The target is the polyhydroxyalkanoic acid system protein from a Chloroflexota bacterium.

Target sequence: MLPKGNMQITRQHNRNKQQAKVWVDEKLVEMLAQFGDSVSDASHRWQGDTLEFAFRAGGLVSFRGTLAVSDSELRLELPFPFLAKGFEPRAADEVNKWLDENL

Starting minibinder: NELIERASLEDILEALGMFALVAAFAEKRGGSKGVEDLLEAFKFLVEAFRKKKESSELSEKTKEMIRFVLEVLRRMFGGDEKFEEFYREVSDEF

Here is the predicted structure of the unmutated complex.
């Protein structure tokens, strides 16, 4: 079994912490709807100011990650398979572009 | 190459799952640009799978994920010459 990487993205937001958590809840619903059949078994829970989330890709592979919310930043962490490192920059770029449009 | 030979089918399937997620996300954003990076990444994973040469429930699941990814990529890059060449090469195998 190969070691696992961790994709980390940090972005500033211009809300207060409570407003940012509300925004996260709303956008999570929207994002899951956009994935359609590509994502299933999605779940999440807040642990303090950190959202713990899980889902299944393509009906076959489970992933888990976190989104920490502070008064000024969002910090996304998603374990990233080592064999997928070749496209991690593309994944980060797509997430950052989405955040540029939605924050 | 040495990492490919050490990778398990579970490692390959996990990476294909992440690839499927990234590709689906990129598809939603109309990303016809960047076929080369996604195609090269997918080719790497398919080659890793080919080297395993085992028949098992896990190998069948891995084939299923490869087919899923191929369909996502076809929606993104159908008509692209490099993708269509790759698709013809592998579509009968999976």
């Amino acid at each position: 079994m190969l070691p696992k990487g961790n994709m980390q993205i940090t972005r500033q937001h211009n809300r207060n912490k409570q407003q940012a958590k509300v925004w996260v809840d709303e956008k999570l619903v929207e994002m899951l709807a956009q994935f359609g059949d590509s994502v299933s078994d999605a779940s999440h829970r807040w642990q303090g100011d950190t959202l713990e989330f899980a889902f299944r890709a393509g009906g076959l592979v489970s992933f888990r990650g976190t989104l920490a919310v502070s008064d000024s930043e969002l910090r996304l962490e998603l374990p990233f398979p080592f064999l997928a490192k070749g496209f991690e920059p593309r994944a980060a770029d797509e997430v950052n572009k989405w955040l540029d449009e939605n924050l | 190459n040495e990492l490919i030979e050490r990778a398990s089918l579970e490692d390959i399937l996990e990476a294909l799952g992440m690839f499927a997620l990234v590709a689906a996300f990129a598809e939603k954003r109309g990303g016809s640009k960047g076929v080369e990076d996604l195609l090269e990444a997918f080719k790497f994973l398919v080659e890793a799978f080919r080297k395993k040469k085992e028949s098992s429930e896990l190998s069948e699941k891995t084939k299923e994920m490869i087919r899923f990814v191929l369909e996502v990529l076809r929606r993104m890059f159908g008509g692209d010459e490099k993708f269509e060449e790759f698709y013809r090469e592998v579509s009968d195998e999976f």

Every structure and every effect on binding here is a computer prediction, not a measurement.

## Round 1: Leu38

What does L38Y, in the binder's third helix, do?

Prediction: It ranks better and becomes the incumbent, the design later changes build on. Leucine rests against target Arg90. Tyrosine keeps that contact, reaches target Phe87 and hydrogen-bonds to target Glu94, so a ring with a polar tip seems to suit this mixed surface.

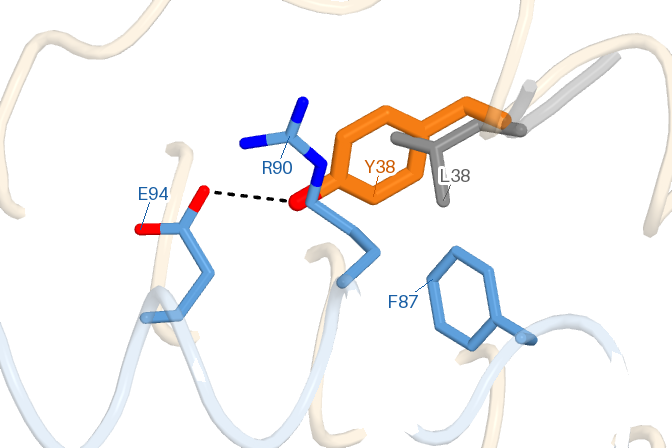
L38Y beside target Phe87, Arg90 and Glu94, with the old side chain gray, the new one orange and target residues blue. Only one of the repeated predictions is pictured each time, with dashes for its possible hydrogen bonds; the text counts only contacts that most of the models share.

## Round 2: Ile12 and Glu14

How do two glutamines in helix 2, I12Q/E14Q, fare?

Prediction: The pair ranks far worse. Binder position 12 nearly loses target Leu83, while position 14 trades its salt bridge to target Lys4 for a hydrogen bond and leaves target Phe63. Either change could be responsible.

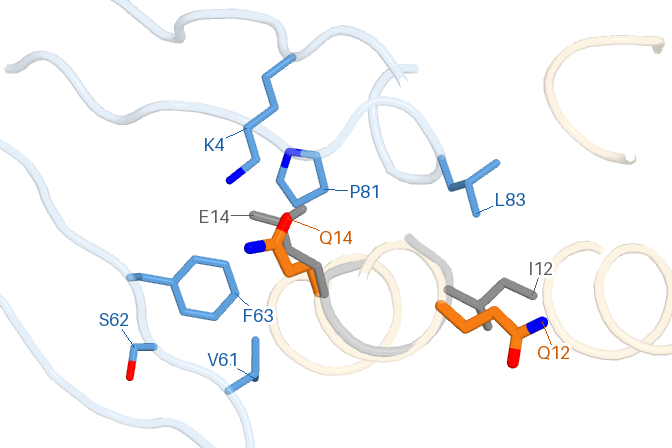
I12Q/E14Q near target Lys4, Phe63, Pro81 and Leu83.

## Round 3: Ala7

What if A7L enlarges a residue in the binder's first loop?

Prediction: The change is harmful. Leucine keeps target Leu83 and adds target Leu2, but binder Leu3 loses both, and binder Arg6 loses Leu2. The larger side chain may simply displace its neighbors.

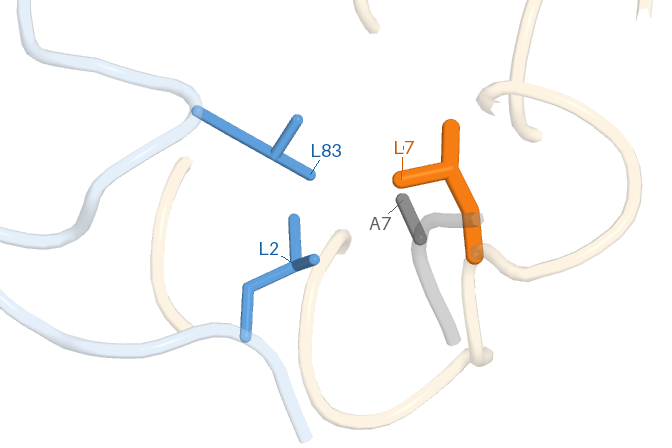
A7L with target Leu2 and Leu83.

## Round 4: Glu14

What does E14Q do alone?

Prediction: It is harmless here, although the salt bridge to target Lys4 and the contact with target Phe63 disappear. The large setback in round 2 therefore probably comes from I12Q or from the combination.

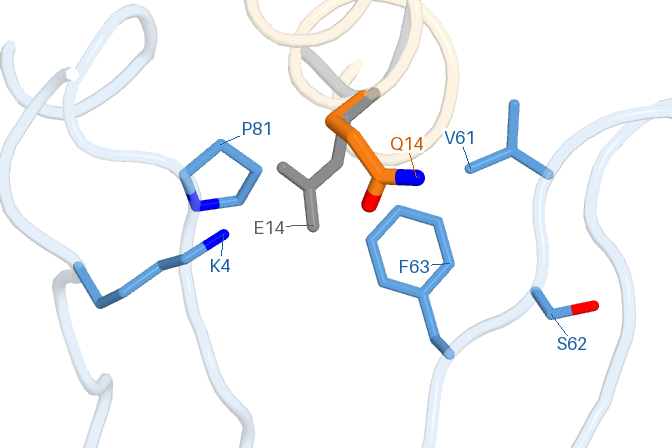
E14Q facing target Lys4, Phe63 and Pro81.

## Round 5: Leu21 and Val22

How does the middle of helix 2 respond to L21K/V22T?

Prediction: The design ranks worse. Binder Lys21 keeps target Phe35 and Phe55 and hydrogen-bonds to the backbone of target Phe35 and Arg56. Binder Thr22 still meets target Phe87 and Ala91. Burying polar groups among these rings may cost more than the new bonds repay.

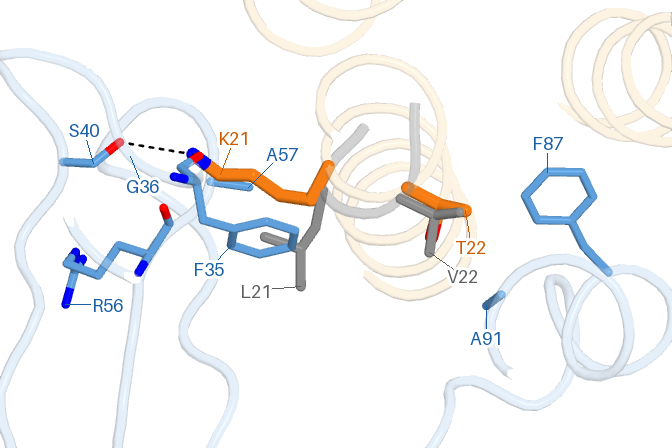
L21K/V22T among target Phe35, Arg56, Phe87 and Ala91.

## Round 6: Leu3 and Leu13

What follows from L3N/L13P, in helices 1 and 2?

Prediction: Together they are harmful. Binder Asn3 gives up target Phe82 and Leu83 and only grazes target Leu2, while binder Pro13 hardly reaches target Val61. Lost hydrophobic contact and proline's strain on a helix are both plausible causes.

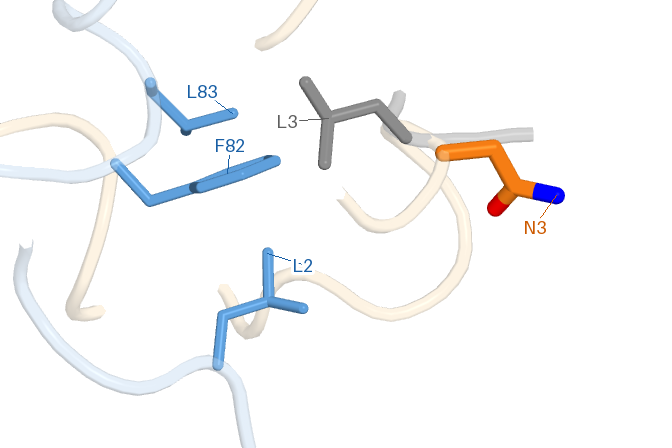
L3N near target Leu2, Phe82 and Leu83.

## Round 7: Leu21

Does the different branching of L21I matter?

Prediction: It ranks about the same, so leucine stays. Isoleucine retains target Phe35 and Phe55 and adds target Ala57, suggesting that either hydrophobic shape fits.

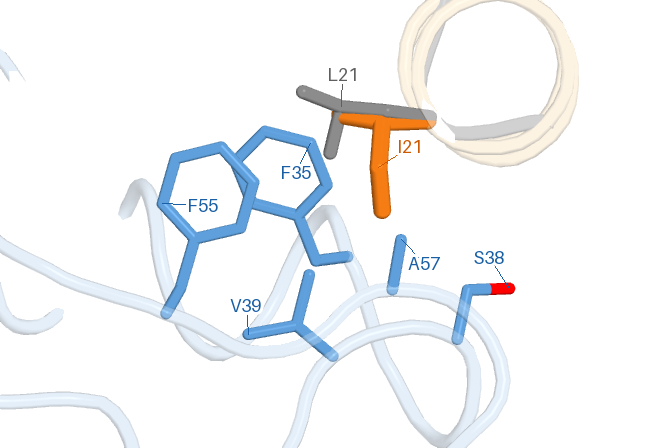
L21I against target Phe35, Phe55 and Ala57.

## Round 8: Lys33 and Met65

What about K33E/M65Q, in the loop after helix 2 and in helix 4?

Prediction: The pair is helpful and joins L38Y in the incumbent. Binder Lys33 has no lasting partner, whereas Glu33 forms a salt bridge with target Lys97. Binder Gln65 keeps target Leu60 but lets go of target Val61. The new charge pair is a plausible explanation, though neither change is tested alone.

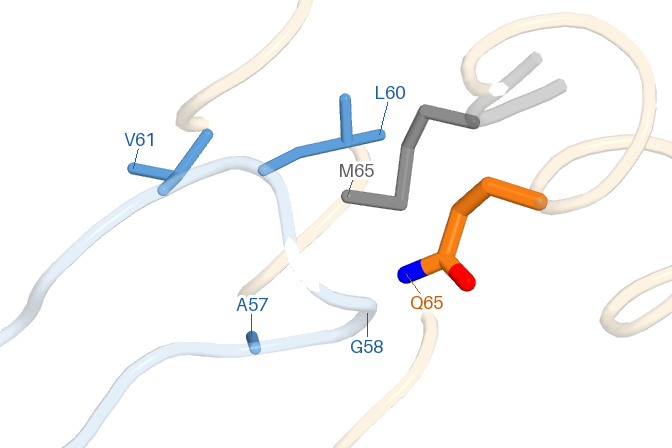
M65Q beside target Leu60 and Val61.

## Round 9: Met18

How does M18I sit in helix 2?

Prediction: It is harmless, but is not kept. Like methionine, isoleucine nestles against target Phe63, Phe80 and Pro81, although it misses target Leu78. This hydrophobic pocket appears to tolerate a shorter occupant.

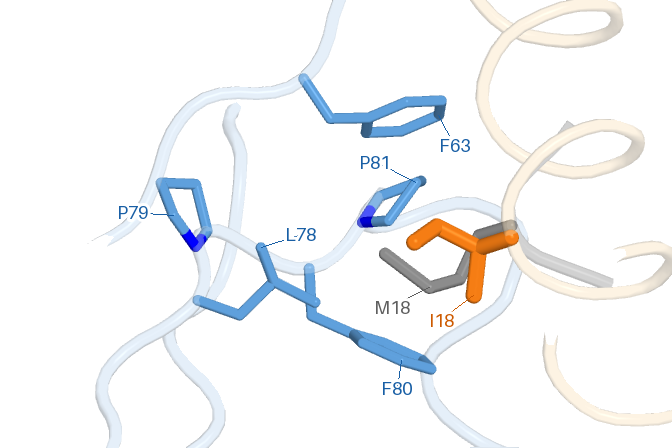
M18I with target Phe63, Leu78, Phe80 and Pro81.

## Round 10: Met18 and Lys53

What if a charge reversal in helix 3 is added, giving M18I/K53E?

Prediction: This ranks worse. Binder Ile18 now keeps all of methionine's partners, and position 53 has no regular target contact with either charge. The contacts do not explain the decline.

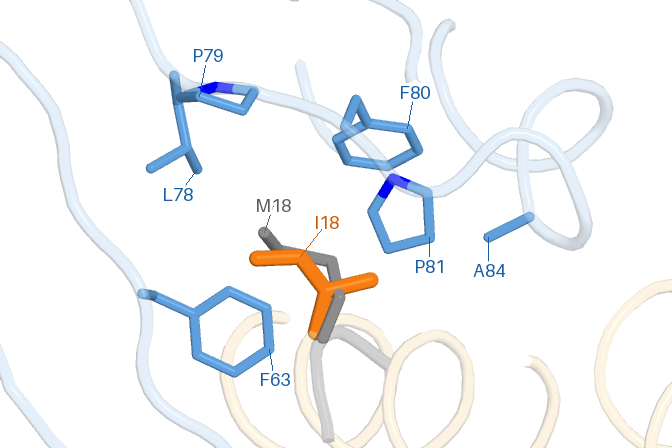
M18I amid target Phe63, Leu78, Phe80 and Pro81.

## Round 11: Ile4 and Gly31

Where does I4V/G31D, in helix 1 and the loop after helix 2, rank?

Prediction: It ranks worse than the incumbent. Binder position 4 stays off the interface. Unlike glycine, binder Asp31 engages the target, forming a salt bridge with its Lys97 but also approaching its Glu94. Repulsion or lost loop flexibility may outweigh the bridge, and I4V could contribute.

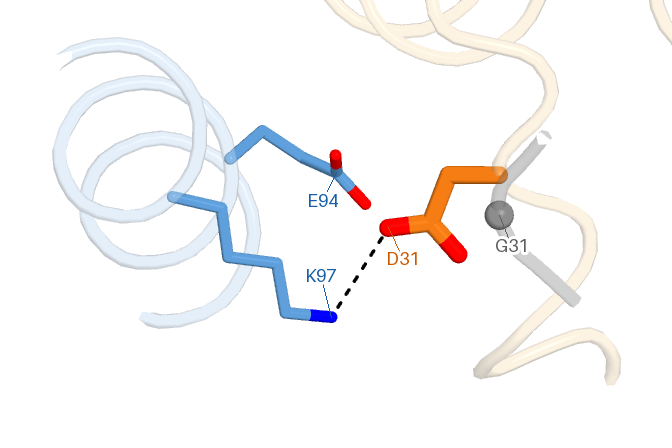
G31D near target Glu94 and Lys97.

## Round 12: Glu14

What does E14Q do now that the incumbent carries K33E/M65Q?

Prediction: This time it is harmful. The salt bridge to target Lys4 goes again, and glutamine only brushes target Val61, Phe63 and Pro81. In round 4 it still leans on Pro81, so the cost may depend on how much packing survives.

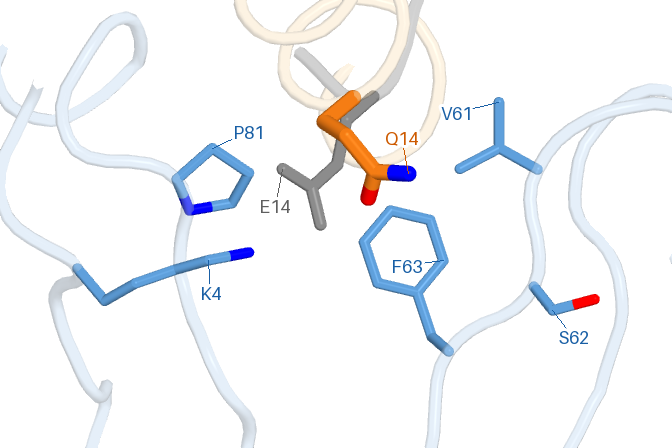
E14Q with target Lys4, Val61, Phe63 and Pro81.

## Round 13: Lys53

And K53E by itself?

Prediction: The ranking is about level, and the incumbent stays. Neither side chain holds on to the target. Since M18I is also harmless alone, round 10 suggests that individually tolerated changes need not be tolerated together.

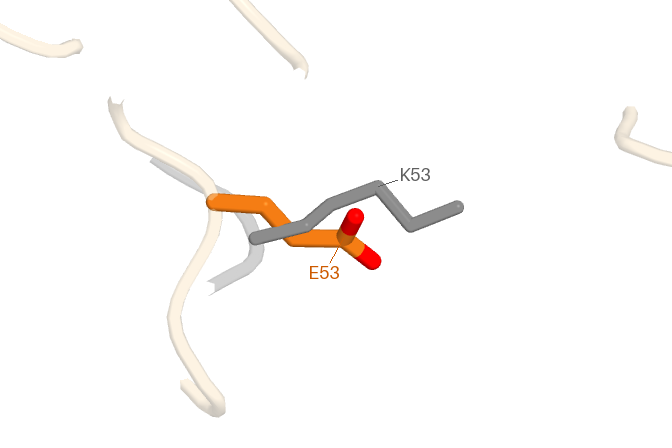
K53E, with no target residue close enough to draw.

## Round 14: Ala15 and Met18

What comes of adding bulk to helix 2 with A15V/M18F?

Prediction: The pair is harmless and is not adopted. Binder Val15 adds target Pro81 and Ala84, while binder Phe18 exchanges target Leu78 for Ala84, Phe87 and Ala91. Losses may offset these gains, as binder Leu3 leaves target Phe82 and binder Ala7 leaves target Leu83.

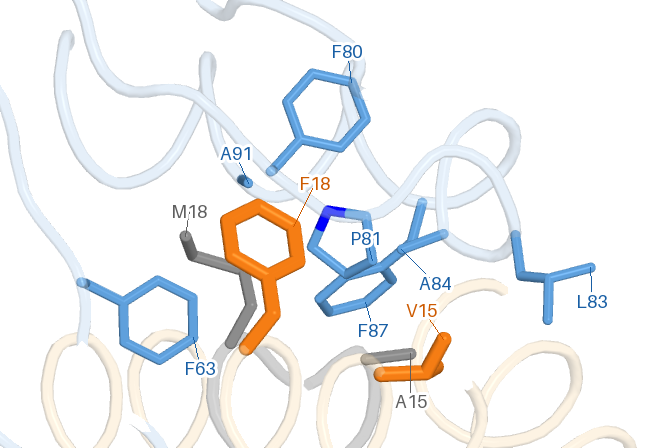
A15V/M18F against target Phe63, Pro81, Ala84 and Phe87.

## Round 15: Leu45

How does helix 3 take L45N?

Prediction: The design ranks far worse. Leucine has no persistent target contact in the incumbent, and asparagine just skims target Leu83, so direct contacts explain little. Elsewhere, binder Met18 loses target Leu78, and binder Glu33 loses target Lys97. Leucine may support the fold that positions them.

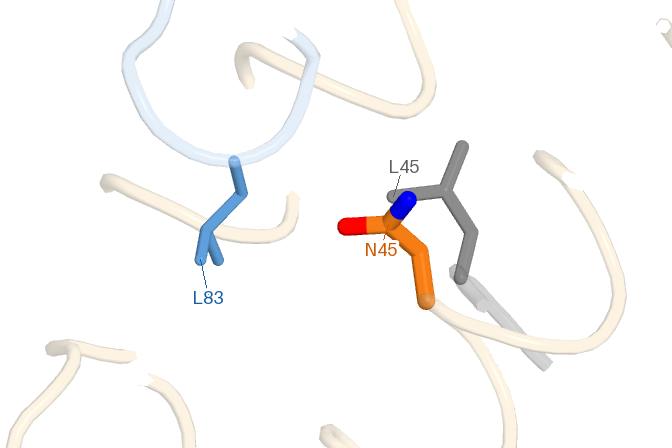
L45N near target Leu83.

## Round 16: Ala20

What happens when A20F puts another ring on helix 2?

Prediction: The change is harmful. Alanine has no regular target partner, while phenylalanine reaches target Ser38, Ala57 and Gly58. These added contacts leave the result unexplained, though such small residues may offer a ring little shelter.

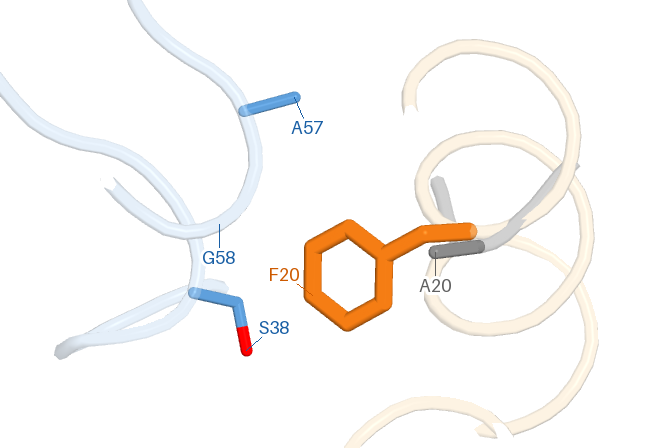
A20F beside target Ser38, Ala57 and Gly58.

## Round 17: Phe25

What does one added hydroxyl, F25Y, do in helix 2?

Prediction: It ranks worse. Phenylalanine lies among target Met31, Phe35, Glu94, Val95 and Trp98, of which tyrosine keeps only Phe35 and Trp98. The hydroxyl probably fits this largely hydrophobic pocket poorly and shifts the ring.

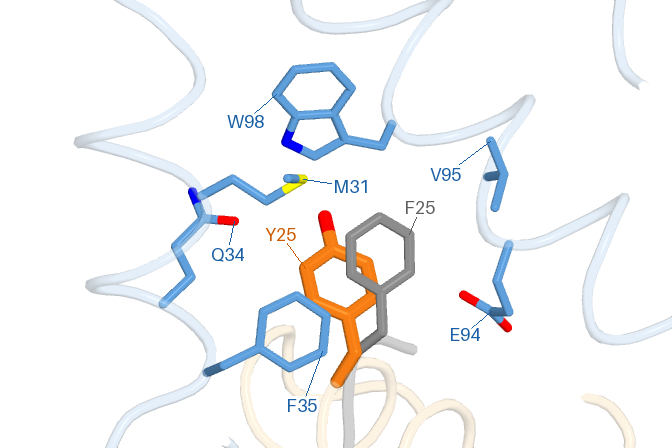
F25Y among target Met31, Phe35, Glu94, Val95 and Trp98.

## Round 18: Arg29

How does R29L, at the end of helix 2, fare?

Prediction: It is very harmful. Arginine forms salt bridges with target Glu94 and Glu101 and lies along target Lys97 and Trp98. Leucine retains only Trp98, so the missing charge and reach likely explain the drop.

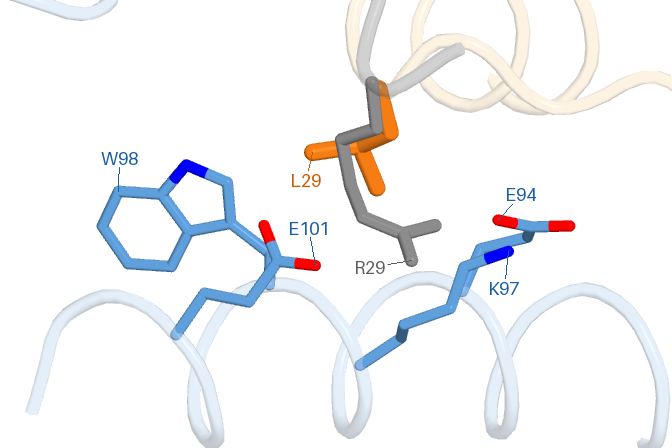
R29L facing target Glu94, Lys97, Trp98 and Glu101.

## What this target wants

The best design overall carries L38Y/K33E/M65Q. It ranks better than the start, and its interface is predicted with confidence.

Final sequence: NELIERASLEDILEALGMFALVAAFAEKRGGSEGVEDYLEAFKFLVEAFRKKKESSELSEKTKEQIRFVLEVLRRMFGGDEKFEEFYREVSDEF

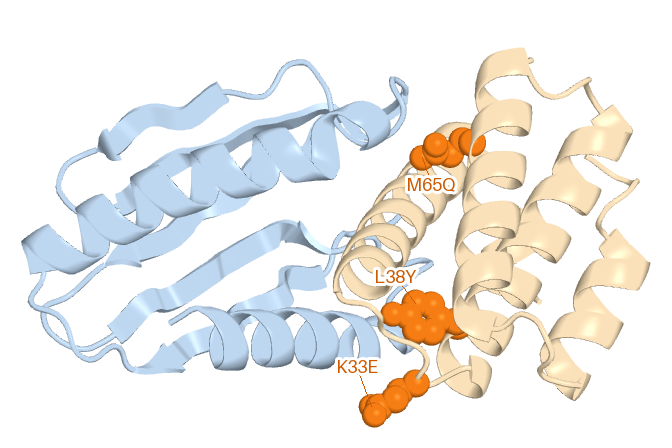
The final complex, with the target pale blue, the binder pale orange and L38Y/K33E/M65Q as orange spheres.

The predictions favor a hydrophobic face on binder helix 2: Ile12 against target Leu83, a nonpolar residue at 18 by target Phe63 and Phe80, leucine or isoleucine at 21, valine at 22, and phenylalanine at 25 by target Phe35 and Trp98. Binder Leu3 extends this face, and Leu45 may brace it.

Around it, they favor matched polar partners: binder Arg29 for target Glu94 and Glu101, and binder Tyr38 spanning target Phe87, Arg90 and Glu94. Binder Glu33, tested only alongside Gln65, pairs with target Lys97. Binder Glu14 pairs with target Lys4, with a benefit that depends on the surrounding design.

They disfavor polar replacements in the hydrophobic face or at binder position 45, loss of the arginine at 29, and extra bulk at 7 or 20, even where that bulk adds contacts.